The starting design is an 87-residue minibinder, modelled against a TetR/AcrR family transcriptional regulator from Actinomycetes.

Target sequence: MSPEASPDRRAALKTRHRQAIVDAAAALMEERSGTDFTVDELAERADLSRRTVFNHFSSVDEVVTKVCGDALNAVVETLAAVPPNGDGTEGSMMEEVAAAFRSTDLVTPLAYLTRMLGGPTEDPSPRQALMIIRVFTEVSNRLLAAMLRRRPDADKLAVHLLVGSVAGGVAVLYQHWAAETGAVDTPDSRRVWARHLEQLIGAVRDGHGAESAPPSHTKPPRLMA

Starting binder: GPLENLLAAAPGLSSEAILKLFKLVGGFNFIIKNPKASEKTDRAVVEYLAREVSKEFPPSSPARKSAQALLDAMNRFVDEKAREARQ

Computed backbone of the complex, before any changes:
């Protein structure tokens, strides 16, 4: 019937189907402590057809990327929830991003990510490597979009470089943290994460602003880009 | 090098194109920062990024040429890393 198939109802149905697929994937991932399931299993769990699943996602890996990205989304939400407070310079924007990372629990979702991808390893499989890259890219894109909405008059290249530097650095910290701590959520692993995060923030700040570091031979890390 | 050339091209690129460049740099950084990752894993990352370049940059564009140079540099780095691991 035409009134029951209005554009608003169709959009709402697509949203519910997409969310059902994501929820099903998250459930399967938790039950199996991993991502070893098929599109058929995903469709069955979501109570949808294979065709409907493929209308929303091109692969299991794409759905897994969405699930893991959502687990890390709290940093994006933290940034988006606080109104801009400062003059919009690179230094002001750096402090806003730093505050979002400091105030967000990233250990819980990073431990989850590591467990779902098969545990910590210095020799990641091809699938583990690609999933890590995809997840951090997805979160970086969301963080960038949030920052551009927050600062619509800012120099877009400067925003891209700042977000890229921080997000790229966090991806590096994740790998070192996981190798050093086993990616377990303990008071010790949280202290390691916090220490590494402060080192990254300090390095990015020194590379993007006036040099105010102590009189040591401290060299800013190279920007990821 | 190829990374510097790609970054030098960034001022002329749209915001969307710059976001896609972050994916390339992120992948290369992954390979560099994981010295114990196997050659198989490194090649998978490069192949993925090559597919992304093909999707995002027209074949004749200056950005495509720079991105391809970066992919070539990544392959050379993987070759060297794999050779050292065999020693």
């Amino acid at each position: 019937m035409s009134p029951e198939a209005s554009p608003d109802r169709r959009a709402a149905l697509k949203t519910r189907h997409r969310q059902a697929i994501v929820d099903a994937a998250a459930a399967l991932m938790e039950e199996r402590s991993g991502t070893d399931f098929t599109v058929d299993e995903l469709a069955e769990r979501a109570d949808l057809s294979r065709r409907t699943v493929f209308n929303h996602f091109s692969s299991v890996d794409e759905v897994v990327t969405k699930v893991c990205g959502d687990a890390l989304n709290a940093v994006v939400e933290t940034l988006a929830a606080v109104p801009p407070n400062g003059d919009g310079t690179e230094g002001s924007m750096m402090e806003e991003v730093a505050a979002a990372f400091r105030s967000t629990d990233l250990v819980t979702p990073l431990a989850y990510l590591t467990r779902m991808l098969g545990g910590p390893t210095e020799d990641p499989s091809p699938r583990q490597a690609l999933m890590i890259i995809r997840v951090f890219t997805e979160v970086s894109n969301r963080l960038l979009a949030a920052m551009l909405r927050r600062r619509p008059d800012a120099d877009k290249l400067a925003v891209h470089l700042l977000v890229g530097s921080v997000a790229g650095g966090v991806a590096v910290l994740y790998q070192h943290w996981a190798a050093e701590t086993g990616a377990v959520d303990t008071p010790d692993s949280r202290r390691v994460w916090a220490r590494h995060l402060e080192q990254l923030i300090g390095a990015v700040r020194d590379g993007h602003g006036a040099e105010s570091a102590p009189p040591s031979h401290t060299k800013p890390p190279r920007l990821m880009a | 090098g190829p990374l510097e050339n790609l970054l030098a091209a960034a001022p002329g690129l749209s915001s969307e194109a710059i976001l896609k460049l972050f994916k390339l740099v992120g992948g290369f950084n992954f390979i560099i920062k994981n010295p114990k990752a196997s050659e198989k894993t490194d090649r998978a990352v490069v192949e993925y990024l090559a597919r992304e370049v093909s999707k995002e940059f027209p074949p004749s564009s200056p950005a495509r040429k720079s991105a391809q140079a970066l992919l070539d540099a990544m392959n050379r780095f993987v070759d060297e890393k794999a050779r050292e691991a065999r020693q």

The binder's second helix lies across helices of the target, setting F22 against target H160 and G164, and F30 among target P124, A129, I132, I133 and Q175. The following loop and third helix meet the target's E122–S125 loop and the helix after it. All structures and binding changes described here come from computation, not from experiments. Each trial edits the binder and is compared with the reference, meaning the best design so far. Only an improvement is carried forward.

What does K33→M do in the binder's second helix?

Result: Predicted binding is reduced. K33 rests against target V172, and with methionine the binder can no longer be placed reliably. Methionine would ordinarily suit a valine neighbour, so that contact alone does not explain the loss.

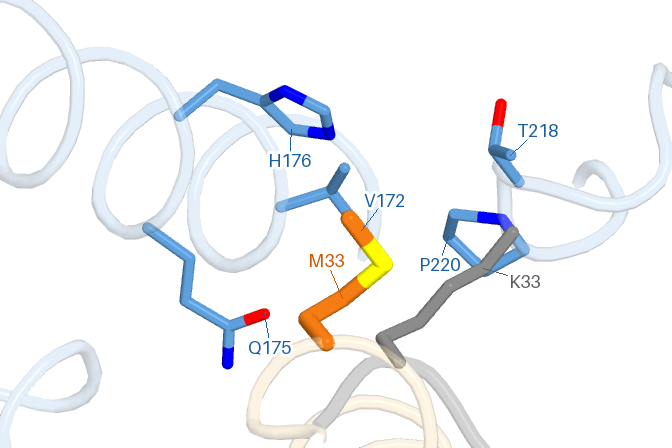
K33→M near target V172, Q175 and H176, with the old side chain gray, the new one orange and target residues blue. Dashes in these pictures mark polar contacts in a single prediction; the text follows the consensus of the predictions, so the two can differ.

How does K36→H fare in the loop after that helix?

Result: It is predicted to destabilize the complex. K36 forms a salt bridge with target E122, whereas the variant's position is uncertain. Histidine, shorter and mostly uncharged, probably cannot keep that pairing.

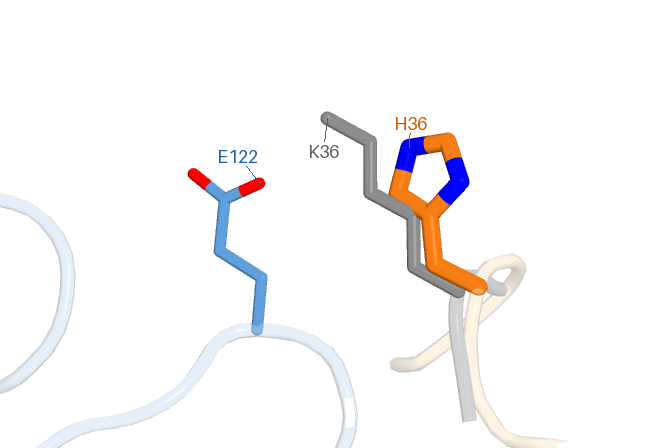
K36→H beside target E122.

And A37→S, one position along?

Result: This edit is predicted to be deleterious. A37 touches target P124, and serine leaves no dependable binding mode. A polar hydroxyl may be a poor partner for the nonpolar proline ring.

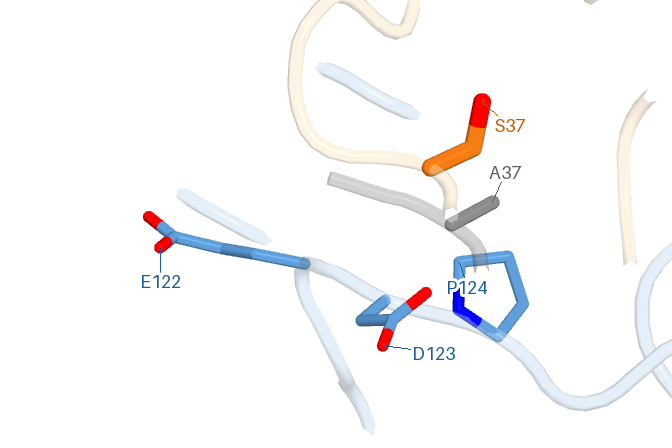
A37→S with target E122, D123 and P124.

What happens with P11→I, in the loop before the second helix?

Result: Predicted binding is reduced. P11 only grazes target L157, and the variant's placement is unclear. So faint a contact explains little, although proline may help to shape the loop.

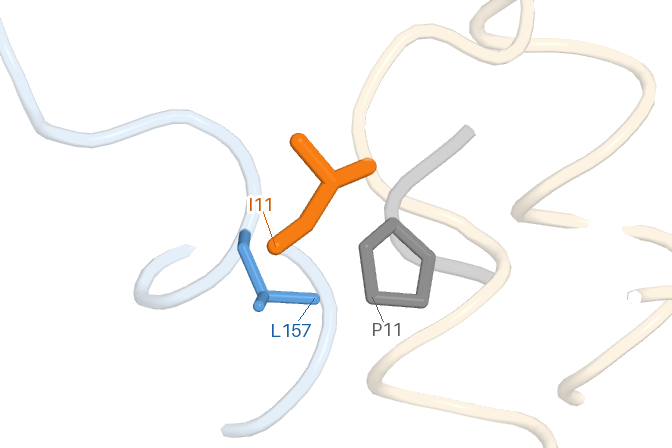
P11→I near target L157.

What comes of V25→I in the second helix?

Result: The edit is predicted to be neutral and is not kept. Neither side chain touches the target consistently, so the extra carbon seems to have nothing to engage.

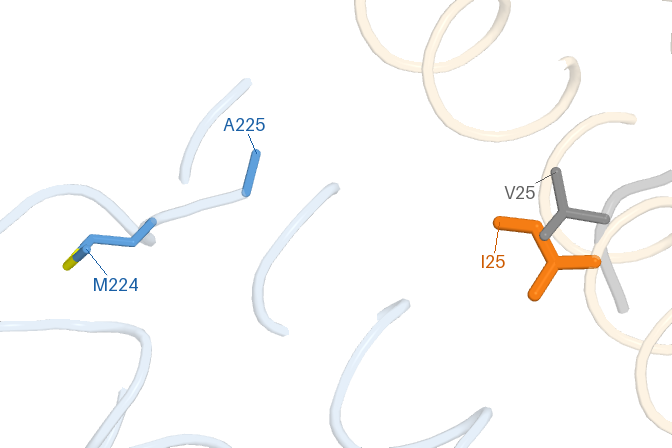
V25→I with target M224 and A225.

How does the design respond to K36→Y?

Result: Tyrosine is predicted to destabilize the complex, and no clear arrangement emerges. Its ring offers surface for packing but lacks the positive charge that pairs lysine with target E122.

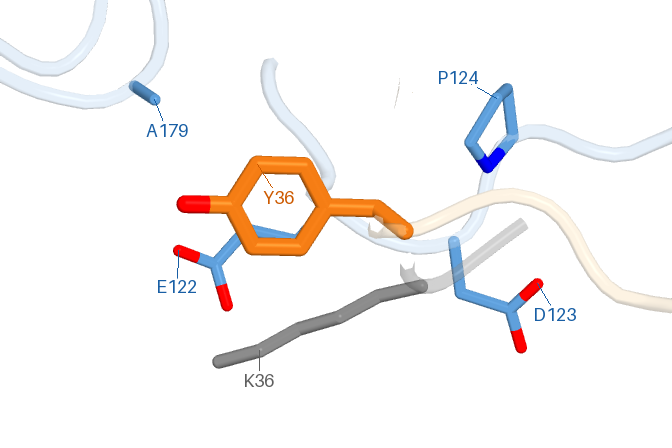
K36→Y laid onto the earlier design's pose, with target E122, D123 and P124.

What does K36→L do at the same position?

Result: With leucine, predicted binding is reduced and the binder's position is in doubt. A short, branched hydrocarbon cannot form lysine's salt bridge, and would presumably leave the carboxylate of target E122 facing a nonpolar group.

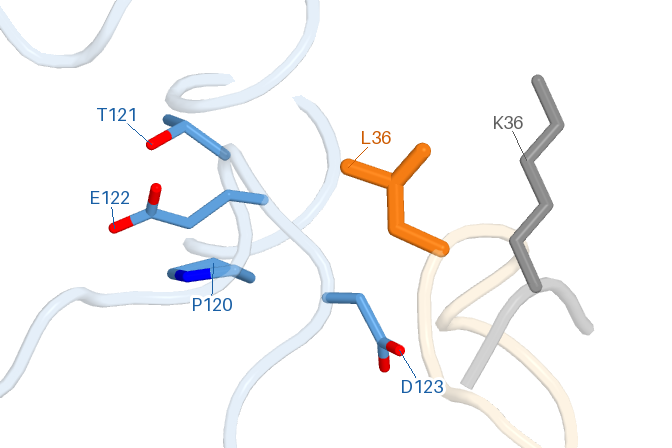
K36→L with target P120, T121, E122 and D123.

How does A44→L fare in the third helix?

Result: The edit is predicted to be deleterious. The methyl group of A44 sits against target P126, while the leucine variant finds no reliable fit. Both side chains are nonpolar, which suggests that size is the difficulty: leucine may hold the two helices apart.

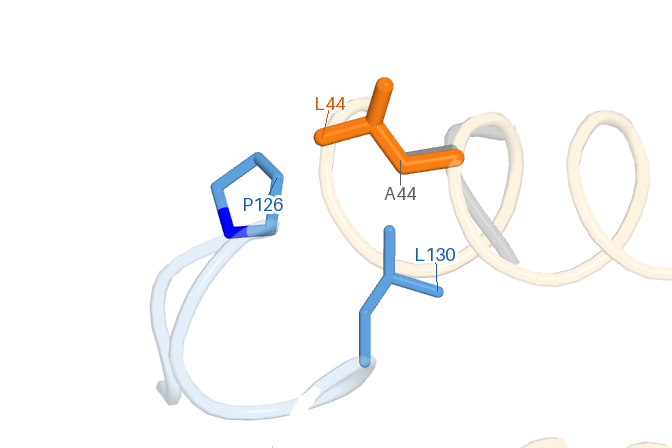
A44→L laid onto the earlier design's pose, with target P126 and L130.

What about L3→K in the first helix?

Result: Predicted binding is reduced. L3 lies against target A225, the last residue of the chain, while the lysine variant has no well-defined fit. The charge could disturb that nonpolar contact or the binder's own packing.

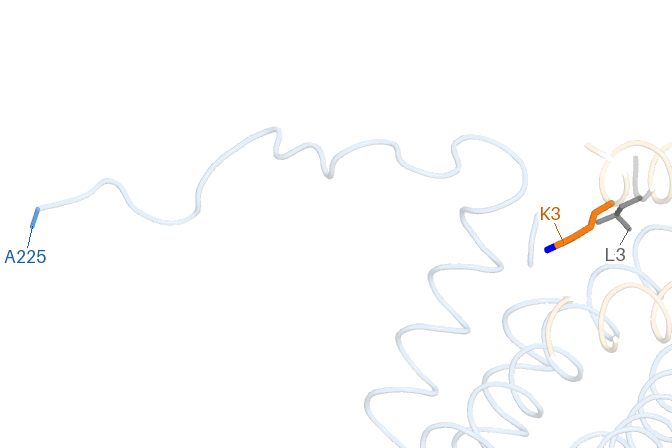
L3→K beside target A225.

What is the effect of K36→M?

Result: Methionine is predicted to destabilize the complex, and how the variant sits is unresolved. It resembles lysine in being long and unbranched but carries no charge. Together with histidine, tyrosine and leucine, it suggests that the salt bridge to target E122 matters more here than shape.

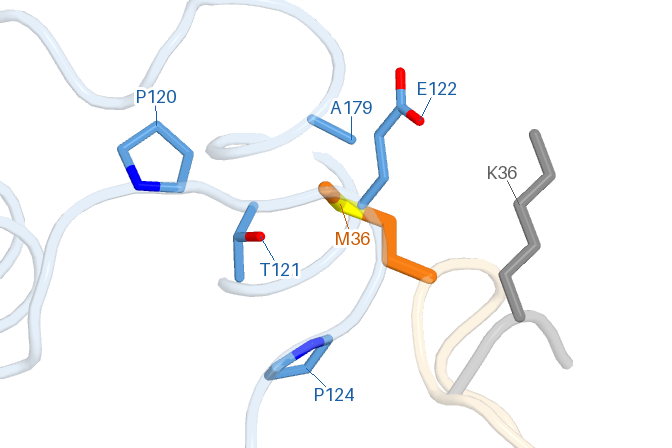
K36→M with target T121, E122 and P124.

What happens with K33→R in the second helix?

Result: Predicted binding is improved, and this design becomes the reference. Arginine rests against target V172 as lysine does, and binder F22 gains a contact with target L161. The edit keeps the positive charge in a broader end group, which may adjust how the helix sits, but the contacts at position 33 do not themselves explain the gain.

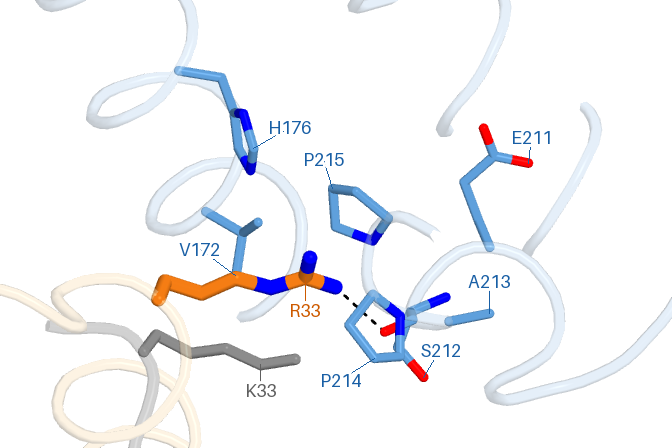
K33→R with target V172, H176 and E211.

What do S15→E/K23→P/A37→V do together?

Result: The combination is predicted to stabilize the complex, and all three edits join R33 in the reference. In the second helix, S15 only brushes target H160, whereas E15 lies against target K156, an opposite charge, though also near the like charge of target D155. P23 keeps only a trace of the contact that K23 makes with target T137. In the loop, V37 meets target P124 as alanine does, with more nonpolar surface to offer. The binder shifts, and its N34 loses a hydrogen bond to target Q175. This trial alone cannot assign the gain to any one edit.

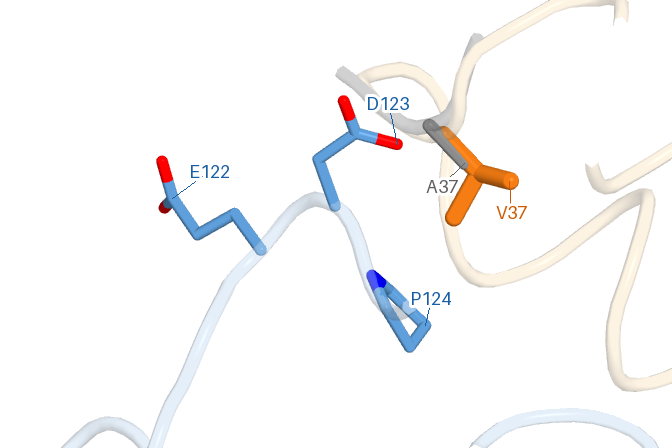
A37→V with target E122, D123 and P124.

What comes of E15→S, which restores the starting residue there?

Result: Predicted binding is greatly reduced. Serine scarcely reaches target K156, against which E15 rests, and the binder moves. Because only position 15 changes, the glutamate appears to matter in this design. Its length and its attraction to K156 may outweigh any repulsion from target D155.

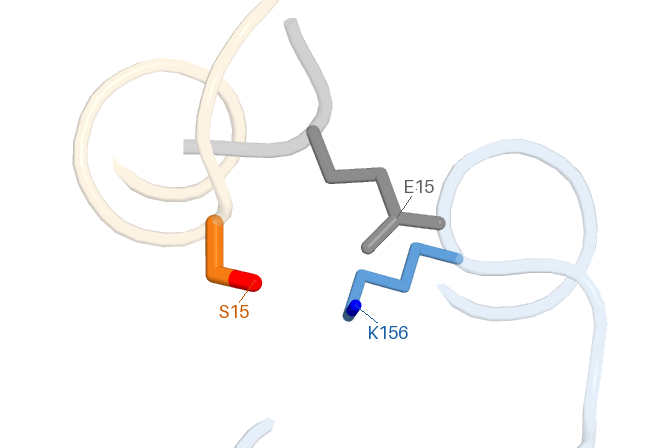
E15→S beside target K156, with the old binder laid onto the new pose.

How does T41→Y fare in the third helix?

Result: It is predicted to be strongly deleterious. In the reference, T41 hydrogen bonds to the backbone of target P124 and nestles against target S125 and P126. The variant cannot be positioned with any certainty. Tyrosine also has a hydroxyl, but at the far end of a bulky ring, so it probably misses the bond and crowds the target's loop.

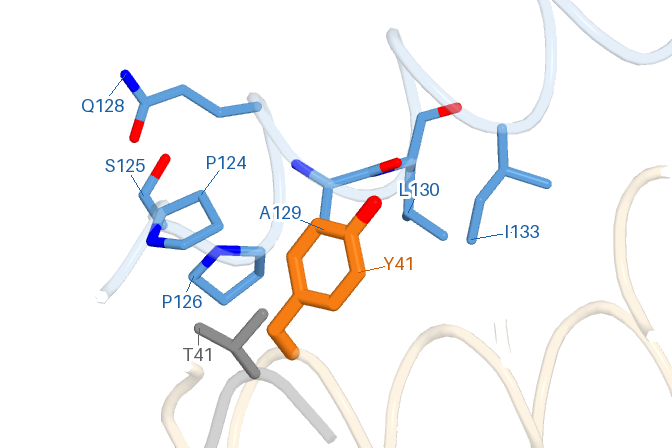
T41→Y laid onto the earlier design's pose, with target P124, S125, P126 and A129.

And G26→N, in the second helix?

Result: Asparagine is predicted to be beneficial and is carried into the reference. Glycine has no lasting contact with the target, whereas N26 hydrogen bonds to target T137. The binder also shifts, so that its I18 lies against target H160 and forms a backbone hydrogen bond with it. An amide suits a threonine hydroxyl, and the gain plausibly comes from both that bond and the new seating.

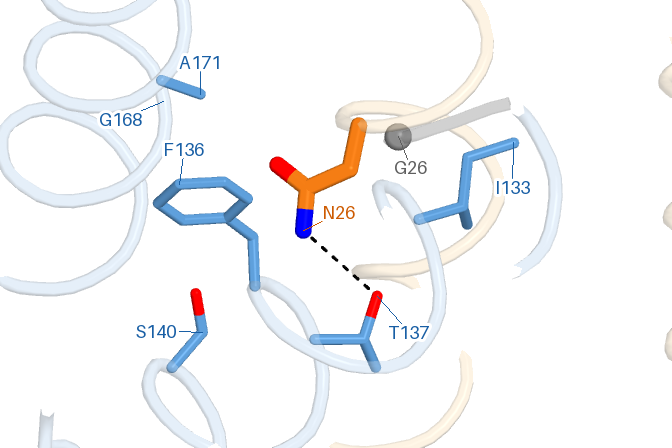
G26→N with target I133, F136, T137 and S140.

What does V45→R do in the third helix?

Result: The edit is predicted to destabilize the complex severely. V45 makes a nonpolar contact with target I133, and with arginine no trustworthy arrangement is found. A long, charged side chain is probably hard to accommodate against isoleucine and costly to take out of water.

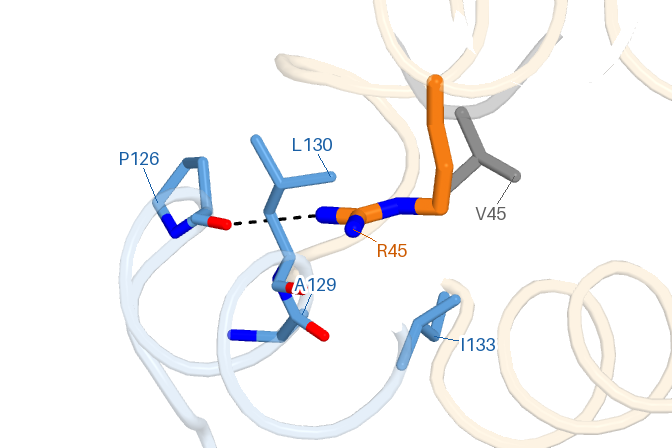
V45→R with target P126, A129, L130 and I133.

What is the effect of R33→M?

Result: Predicted binding is essentially unchanged, so the reference keeps R33. By this stage arginine has no consistent target contact, while methionine reaches target V172. As the binder shifts, its P11 meets target L157 and its L21 meets target H160, but its S38 loses a hydrogen bond to target D123, and these changes may cancel. Methionine here is predicted to be deleterious in the starting design, so its effect seems to depend on the rest of the binder.

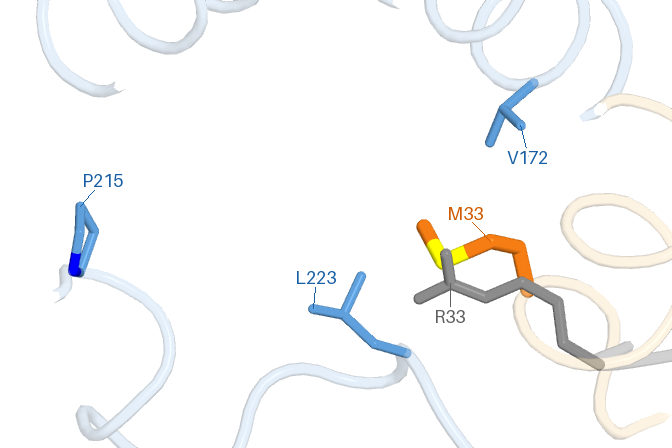
R33→M with target V172, P215 and L223.

What happens with K40→W, early in the third helix?

Result: Predicted binding is sharply reduced. K40 lies against target P126, but tryptophan keeps no regular contact with the target. The binder moves: its L7 leaves target L161, its I18 loses both packing and a backbone hydrogen bond with target H160, and its E15 nears the like charge of target D155. A new contact between binder L19 and target H160, and a hydrogen bond from binder N26 to the backbone of target G164, apparently do not compensate. The rigid ring may not fit where flexible lysine does.

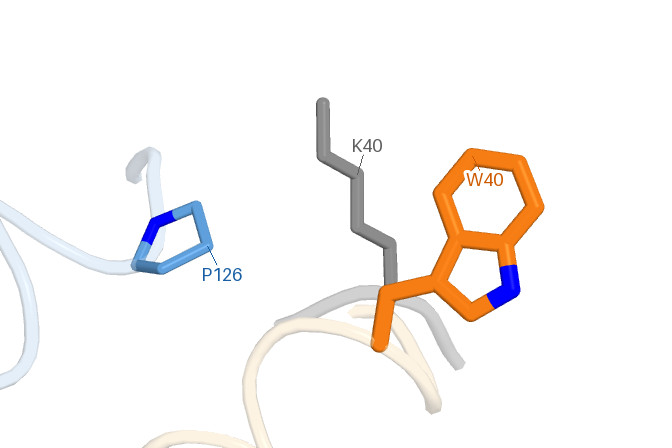
K40→W beside target P126.

The best design overall is the reference that emerges from G26→N. It carries S15→E/K23→P/G26→N/K33→R/A37→V, its predicted binding is greatly improved over the start, and its interface is modelled with confidence.

Final binder: GPLENLLAAAPGLSEEAILKLFPLVNGFNFIIRNPKVSEKTDRAVVEYLAREVSKEFPPSSPARKSAQALLDAMNRFVDEKAREARQ

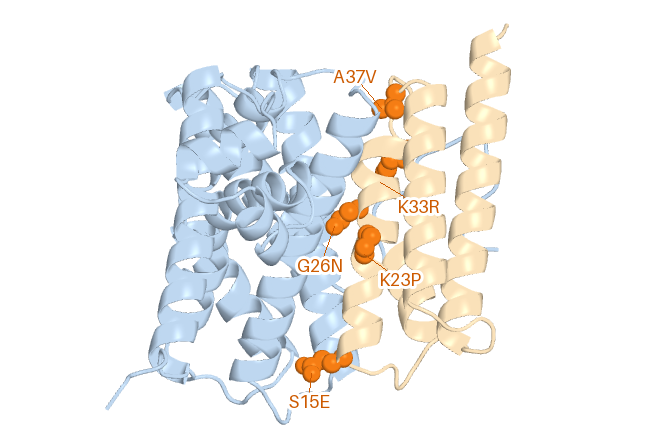
The whole final complex, with the target pale blue, the binder pale orange and the side chains that differ from the start as orange spheres.

What does this target want from a binder?

The predictions favor a helix that lays nonpolar side chains along the target's helices. Binder F22 sits among target S140, N141, L144, H160, V163 and G164, and binder F30 among target I132, F136, A171 and Q175, supported by the binder's L7, I18, L19 and I31, though no trial tests these positions. On the same helix, the predictions favor asparagine at 26, bonded to target T137, and glutamate over serine at 15. E15 ends up against target L148, so its benefit may not rest on charge alone. Arginine is preferred to lysine at 33, with methionine about equal to it in the final design, while P23 and V37 are never tested alone.

At the target's E122–P126 stretch, the predictions favor a positive charge at binder position 36, a small nonpolar residue at 37, hydrogen bonds from S38 and T41, and the slender K40 and small A44 against target P126. They also favor nonpolar V45 against target I133. They disfavor uncharged replacements for K36, serine at 37, bulky side chains at 40, 41 and 44, positive charges at 3 and 45, and isoleucine in place of P11.